A helical minibinder against the quinol monooxygenase YgiN

A protein surface that mixes hydrocarbon, charge and exposed backbone poses a problem for any partner, which must cover the nonpolar groups without stranding the polar ones away from water. The site considered here, on the quinol monooxygenase YgiN from Pseudomonadota, is such a surface, formed where helices meet the edge of a beta sheet.

The target sequence is: MTTLHIVAVLYAKAGHEARLRTRLAELVEPSRQEHGNLRYELLLDDADPRRFVFVEMWENAQSHARHHNEGPHILAFQARDWDAVEKVDVYRLTQIA

The binder has 63 residues and addresses the site with two helices. Its starting sequence is: QPPLSPAKQQLKDDARAQTKAKVKRLKAEAKTASGKDRKETEKEIEEAKESFKALVQMLHEFQ

This is the structural model for those sequences.
Amino acid sequence: MTTLHIVAVLYAKAGHEARLRTRLAELVEPSRQEHGNLRYELLLDDADPRRFVFVEMWENAQSHARHHNEGPHILAFQARDWDAVEKVDVYRLTQIA
Amino acid sequence: QPPLSPAKQQLKDDARAQTKAKVKRLKAEAKTASGKDRKETEKEIEEAKESFKALVQMLHEFQ
Repeated sequence: MTTLHIVAVLYAKAGHEARLRTRLAELVEPSRQEHGNLRYELLLDDADPRRFVFVEMWENAQSHARHHNEGPHILAFQARDWDAVEKVDVYRLTQIA
Repeated sequence: QPPLSPAKQQLKDDARAQTKAKVKRLKAEAKTASGKDRKETEKEIEEAKESFKALVQMLHEFQ
């Protein structure tokens, strides 16, 4: 099993940038405490205040799947804050250099 | 595409109901609006539908 790299890009609905920023930031420390998490960082695009980027590393795909299927903070975000999100792009990546 | 877990299926069902209710309210609002106000309300309807699609994408992409 190789380390899984994730880039997840979330786009806020117009007018919801501040709320989404706060709610996404709250996910960072609980996610870093999960078994199998190696990196979990939230970044904001300097050119587009609606574009938020998670850069993640997980020991394997199973630990990443558990994060999303069973993580209480992730499920709570999806239940409460999904309406601030306009679009999501997810890239599952292998390090090649 | 694997089926959603029971917890995620419930989230999807609740969000669908919320989206339907919001769209119904906005359509009623649009019927009594005109010009710029109607266009803004119709844009809100589309945005509500897009947010629900984004939720469904999140629920399935992260399995």

At the outset, the binder's first helix lies against target N69, L75, A79 and W82. Its second helix runs from target W82 along the strand bearing V88 and R92, and ends in a short tail beside target H64 and H68. Each candidate is made from the running best and compared with it. All structures and outcomes are computed predictions, and none has been confirmed by experiment.

The first candidate carries L11I, in the first helix, and predicted affinity increases greatly. Leucine touches only target A79, whereas isoleucine meets L75, Q78 and A79, and binder L59 also gains a contact with target Q78. The two side chains are isomers, so the advantage probably lies in shape: branching nearer the backbone seems to fit this face of the target helix more closely. L11I is carried forward.

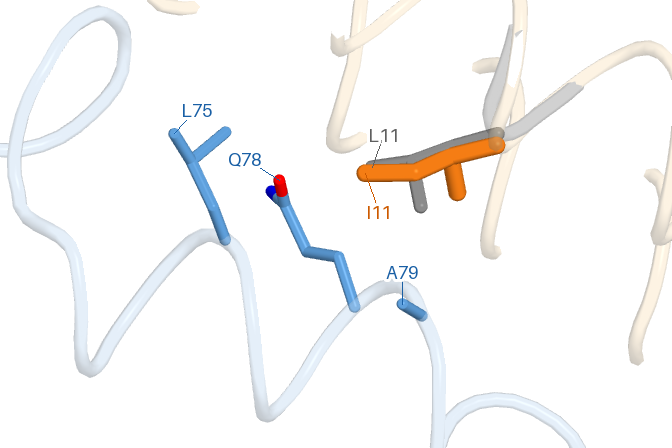
Binder replacement L11I, with the old side chain in gray, the new one in orange, and target L75, Q78 and A79 in blue. Throughout, dashed lines are the polar contacts of just the one model drawn; a bond that most other predictions lack is treated as absent in the text.

With S51H, in the second helix, predicted affinity decreases sharply. Serine rests against target W82 and forms hydrogen bonds with target K13 and the backbone of V85. With histidine, the binder cannot be placed reliably on the target, so its contacts are unknown. A likely reading is that an imidazole ring is too large for a niche that suits a hydroxyl group. Serine stays.

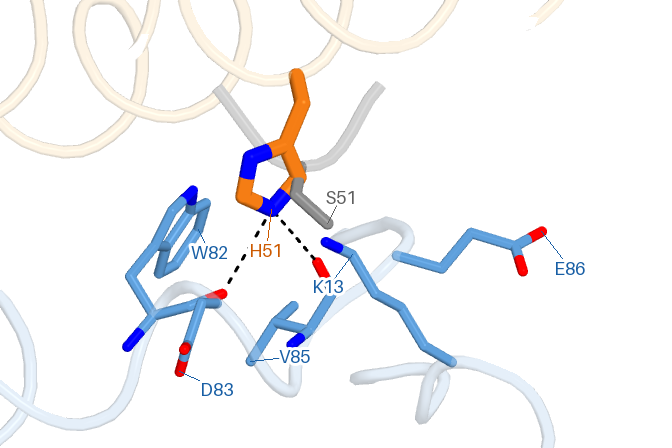
Binder replacement S51H, with target K13, W82, D83, V85 and E86.

The next candidate combines A54L and M58V in the second helix, and predicted affinity decreases. Leucine keeps the alanine's contact with target K87 and adds W82, while valine gives up the methionine's contact with target V88 and also meets W82. Binder A15 meanwhile loses touch with that tryptophan. Crowding around the ring or a shorter reach toward the strand could be responsible, but the effects cannot be separated. Neither replacement is kept.

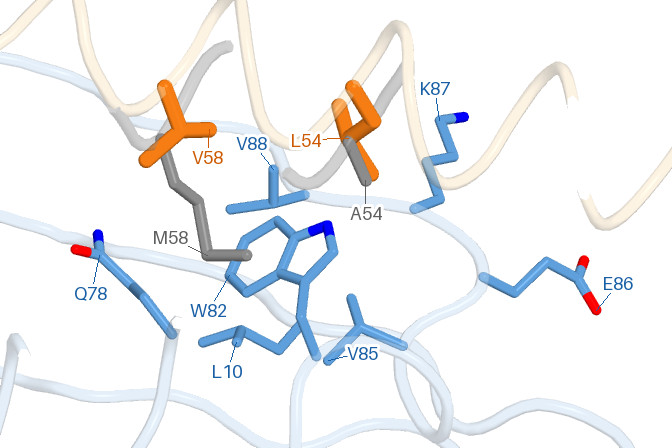
Binder replacements A54L and M58V, with target residues including W82, V85, K87 and V88.

Under S51D, predicted affinity decreases. Aspartate forms a salt bridge with target K13, but the serine's contact with target W82 and its hydrogen bond to the V85 backbone disappear. A carboxylate cannot donate a hydrogen bond as a hydroxyl can, and it is costly to remove from water, so the new ion pair apparently fails to repay what is lost. The running best is unchanged.

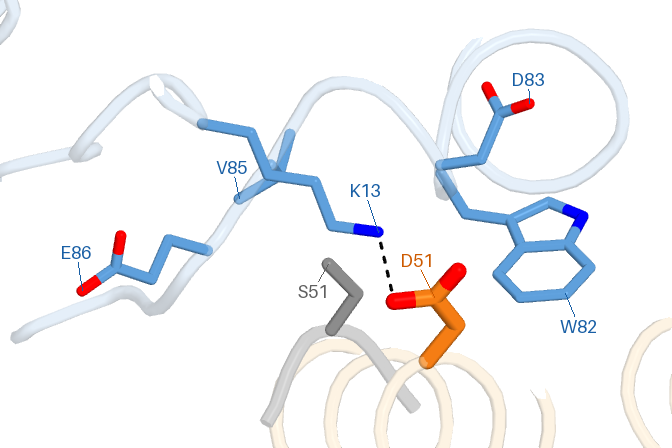
Binder replacement S51D beside target K13, W82, D83, V85 and E86.

L59G, near the end of the second helix, brings a decrease in predicted affinity. Leucine lies against target Q78, whereas glycine makes no persistent contact, and binder K8 also parts from target L75. Glycine both removes nonpolar surface and tends to loosen a helix, and either effect could contribute. Leucine is retained.

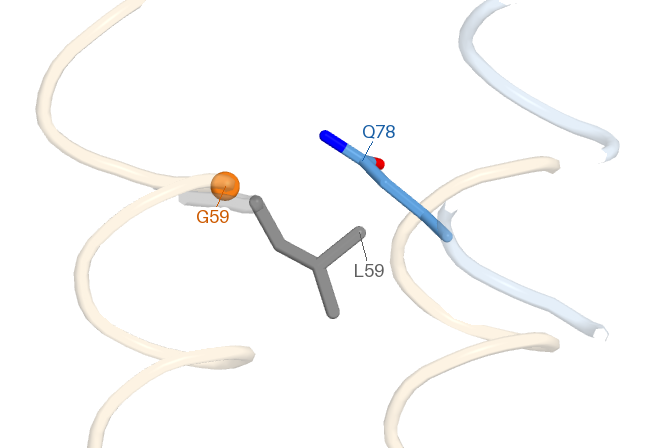
Binder replacement L59G and target Q78.

When E61Y is made at the end of the second helix, predicted affinity stays about the same. Both side chains touch target V90, although the hydrogen bond from the binder backbone to target R92 is absent with tyrosine. The position appears to accept quite different chemistry so long as the valine is covered. The replacement is not adopted.

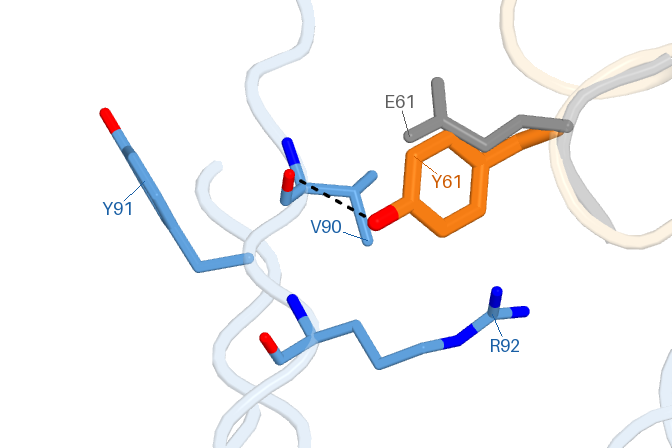
Binder replacement E61Y, with target V90, Y91 and R92.

A54T leaves predicted affinity essentially level. In place of the alanine's contact with target K87, threonine touches V85 and forms a hydrogen bond to the backbone of E86. Binder S51, however, loses its own bond to the target V85 backbone. One polar link to the target's main chain seems simply to be traded for another, and the running best keeps alanine.

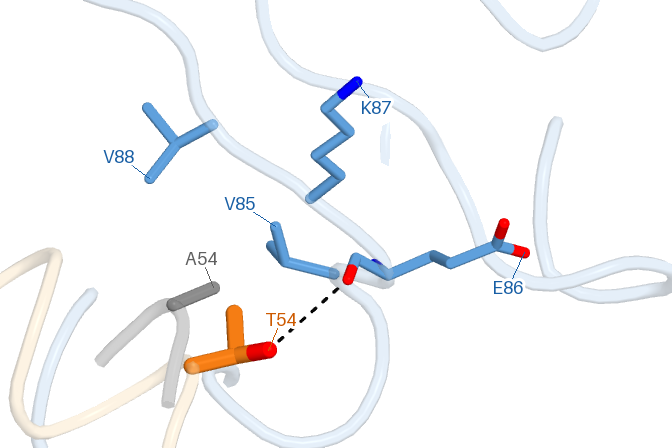
Binder replacement A54T alongside target V85, E86, K87 and V88.

E50K reverses a charge on the second helix, and predicted affinity increases. Glutamate hardly reaches target E86, while lysine settles against it. Contacts also appear between binder E47 and target K13, and between binder S51 and target D83. No salt bridge is modelled for the lysine, but exchanging a negative charge for a positive one beside a carboxylate plausibly eases the approach. E50K joins L11I in the running best.

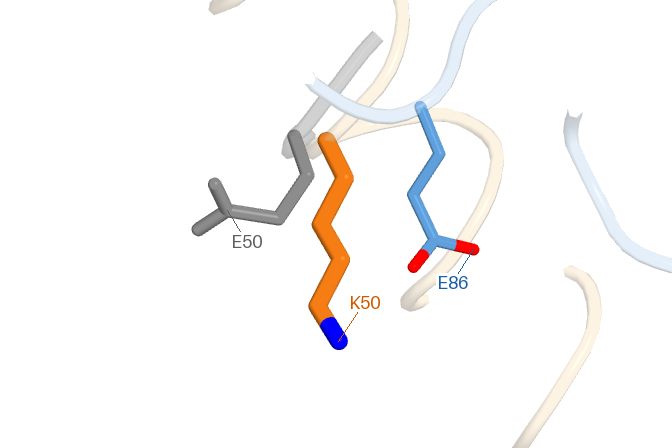
Binder replacement E50K and target E86.

Pairing A15M in the first helix with S51H in the second produces a large decrease in predicted affinity. Both original residues lie against target W82, and the serine also touches D83 and bonds to the V85 backbone. The candidate yields no dependable bound arrangement. Since S51H has a similar effect alone, it may account for the whole loss, and little can be concluded about methionine. Both are set aside.

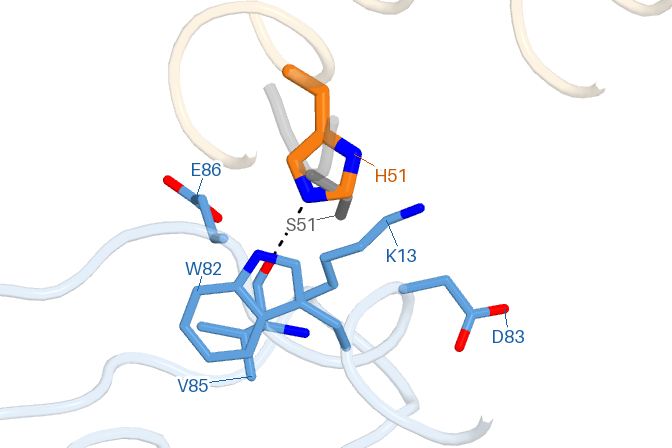
Binder replacement S51H from the paired candidate, with target K13, W82, D83, V85 and E86.

With F62M, in the tail, predicted affinity is little changed. Phenylalanine contacts target H64, H68 and V90, while methionine contacts H68, V88 and V90, and the residue's backbone hydrogen bond moves from target N69 to H68. Binder M58 gains contacts with target W82 and V85, but binder K8 loses its hydrogen bond to target N69. A flexible nonpolar chain seems able to stand in for the ring without improving on it, and phenylalanine remains.

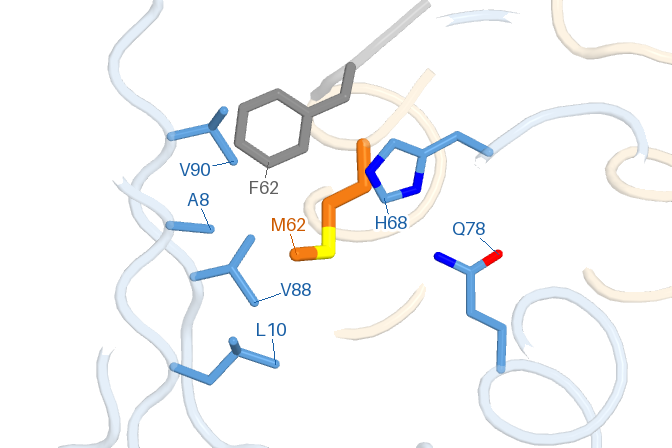
Binder replacement F62M, with the old binder laid onto the new pose, near target residues including H68, V88 and V90.

S5T, in the loop before the first helix, comes together with K50R, and predicted affinity increases. Threonine reaches target N69, where serine has no lasting contact. Arginine keeps the lysine's contact with target E86 and adds a salt bridge, an interaction to which its flat guanidinium group is well suited. Binder S51 loses its contact with target D83. Either replacement or both may supply the gain, and both are carried forward.

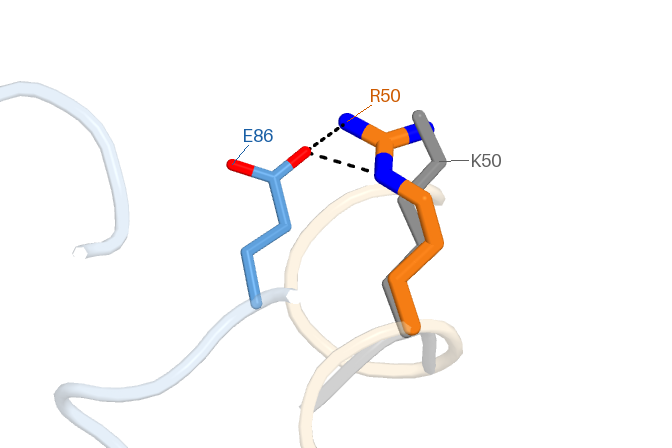
Binder replacement K50R and target E86.

On making L55W in the second helix, predicted affinity decreases steeply. Leucine sits against target Q78 and W82. Tryptophan keeps both, reaches target V85 and forms a hydrogen bond to the Q78 backbone. Elsewhere, however, binder R50 separates from target E86, breaking the salt bridge, and binder K8 no longer nestles against target N69. The bulky indole probably shifts the binder, gaining local contacts at the expense of more distant ones. Leucine stays.

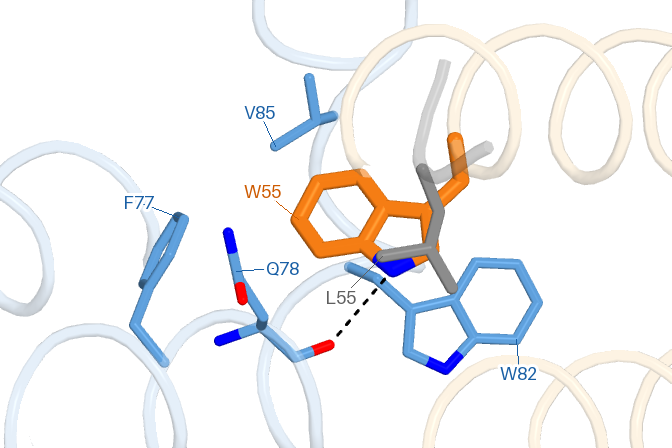
Binder replacement L55W among target F77, Q78, W82 and V85.

For the candidate bearing I11H and F52M, one in each helix, predicted affinity decreases greatly. Isoleucine spans target L75, Q78 and A79, while phenylalanine only grazes target W82, and after the change no trustworthy complex emerges. A polar ring may suit the isoleucine's largely nonpolar patch poorly, or losing phenylalanine may disturb the binder's own fold. Neither cause is isolated, and the pair is dropped.

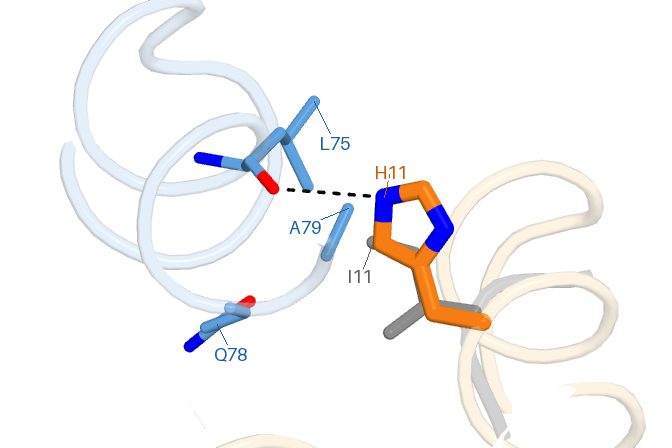
Binder replacement I11H facing target L75, Q78 and A79.

After R50Y, predicted affinity holds roughly steady. Tyrosine still lies against target E86 but cannot form the salt bridge. This suggests that a positive charge is dispensable here if a long side chain maintains contact, and that the broken salt bridge alone is unlikely to explain the result of L55W. The running best retains arginine.

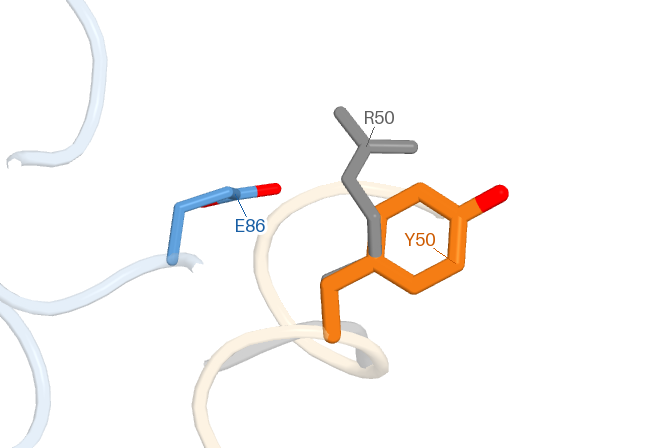
Binder replacement R50Y and target E86.

A7I, early in the first helix, makes no appreciable difference to predicted affinity. Alanine only brushes target L75, and isoleucine makes fuller contact with it. The pairing is chemically reasonable, but it may lie too near the exposed rim of the interface to add much. The replacement is not taken up.

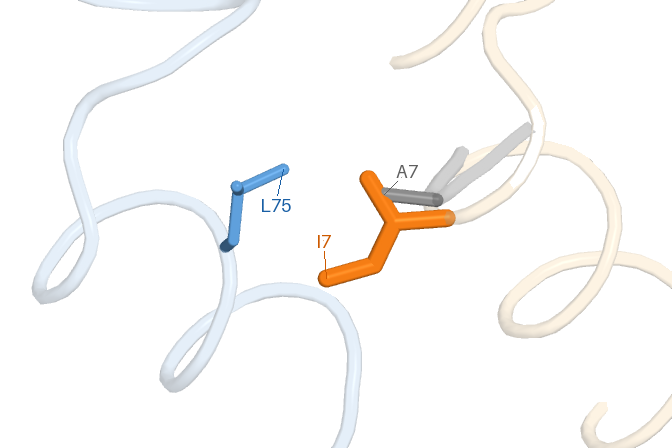
Binder replacement A7I and target L75.

With E47Q and A54Y together in the second helix, predicted affinity decreases. Glutamate lies against target K13, whereas neutral glutamine only skims K13 and E86. Tyrosine touches target K87, as alanine does. Farther along, binder Q57 loses its contact with target V88 and its hydrogen bond to that residue's backbone, while binder E61 leaves target V90 and gains a salt bridge with R92. The large ring may lift the helix from the strand, though the lost charge could also matter. Neither replacement is kept.

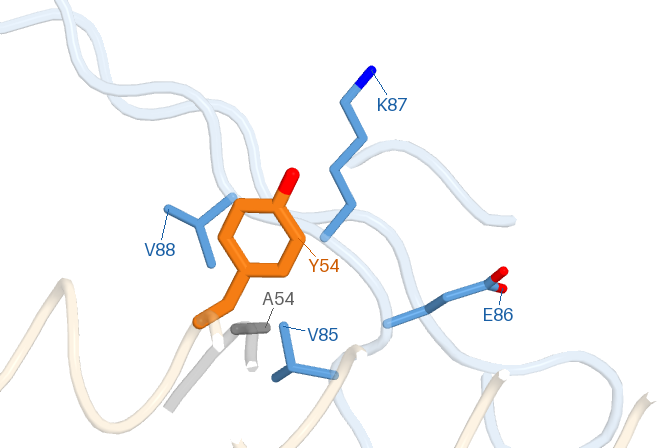
Binder replacement A54Y alongside target V85, E86, K87 and V88.

A15D puts a carboxylate on the first helix, and predicted affinity decreases sharply. The alanine methyl group rests on target W82, but aspartate scarcely meets it. Binder S51 exchanges its close fit against that tryptophan for a backbone hydrogen bond, binder T5 leaves target N69, and binder Q57 loses its bond to the target V88 backbone. A charge beside the nonpolar indole is probably costly enough to unsettle the wider interface. Alanine is retained.

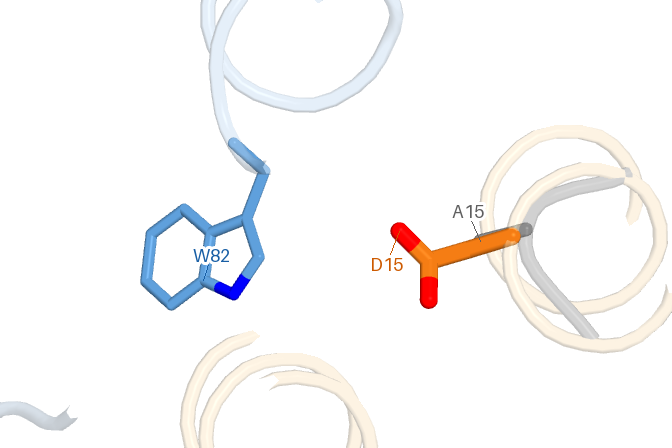
Binder replacement A15D and target W82.

Q63P changes the binder's terminal residue, and predicted affinity decreases. Glutamine makes only glancing contact with target A65, N69 and R92. Proline is modelled in a different place, against target A8 and F54, with backbone hydrogen bonds to target Y40 and H67. In this arrangement binder I11 loses target L75, binder F62 loses target H64, and binder E61 loses its backbone bond to target R92. The tail's new contacts appear not to compensate, and glutamine stays.

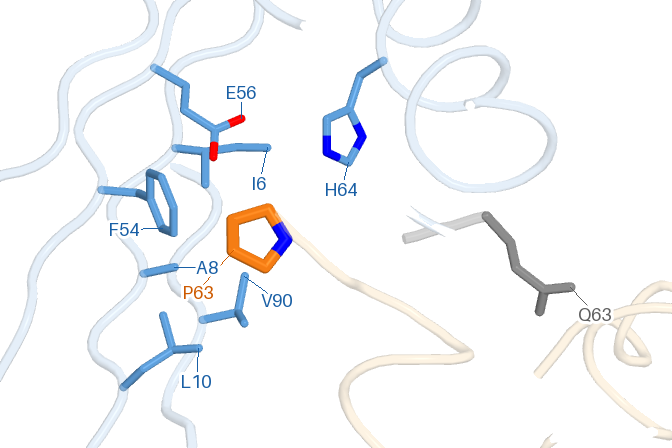
Binder replacement Q63P, with the old binder laid onto the new pose, near target residues including A8, F54, H64 and V90.

The best design overall therefore carries S5T, L11I and E50R relative to the start. Its predicted affinity is much higher than that of the starting design, and its interface is modelled with confidence.

Its sequence is: QPPLTPAKQQIKDDARAQTKAKVKRLKAEAKTASGKDRKETEKEIEEAKRSFKALVQMLHEFQ

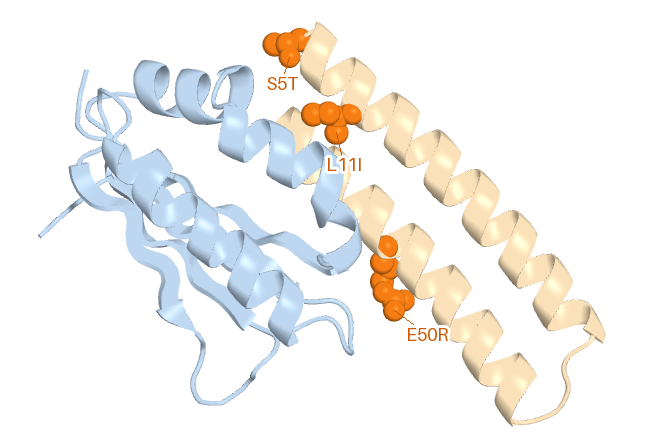
The whole final complex, with the target in pale blue, the binder in pale orange, and the side chains that differ from the start as orange spheres.

Against the target's helices, the predictions favor closely fitted nonpolar side chains: isoleucine at binder position 11 for target L75, Q78 and A79, alanine at position 15 for target W82, and leucines at positions 55 and 59 beside target Q78. Along the target's loop and strand, they favor serine at binder position 51, bonded to the target V85 backbone, a small residue such as alanine or threonine at position 54, and a long, nonacidic side chain such as arginine or tyrosine at position 50, against target E86. The best design also holds binder T5 and K8 at target N69, and binder Q57 and M58 at target V88, although their separate contributions are untested.

Binder positions 7, 61 and 62 accept the alternatives tried with little change in predicted affinity. The predictions disfavor added bulk at binder positions 51 and 55, negative charge at positions 15, 50 and 51, and glycine at position 59. Above all, they favor keeping the side chains around target W82 uncharged and modest in size, so that the binder can meet the target's helices and its strand at once.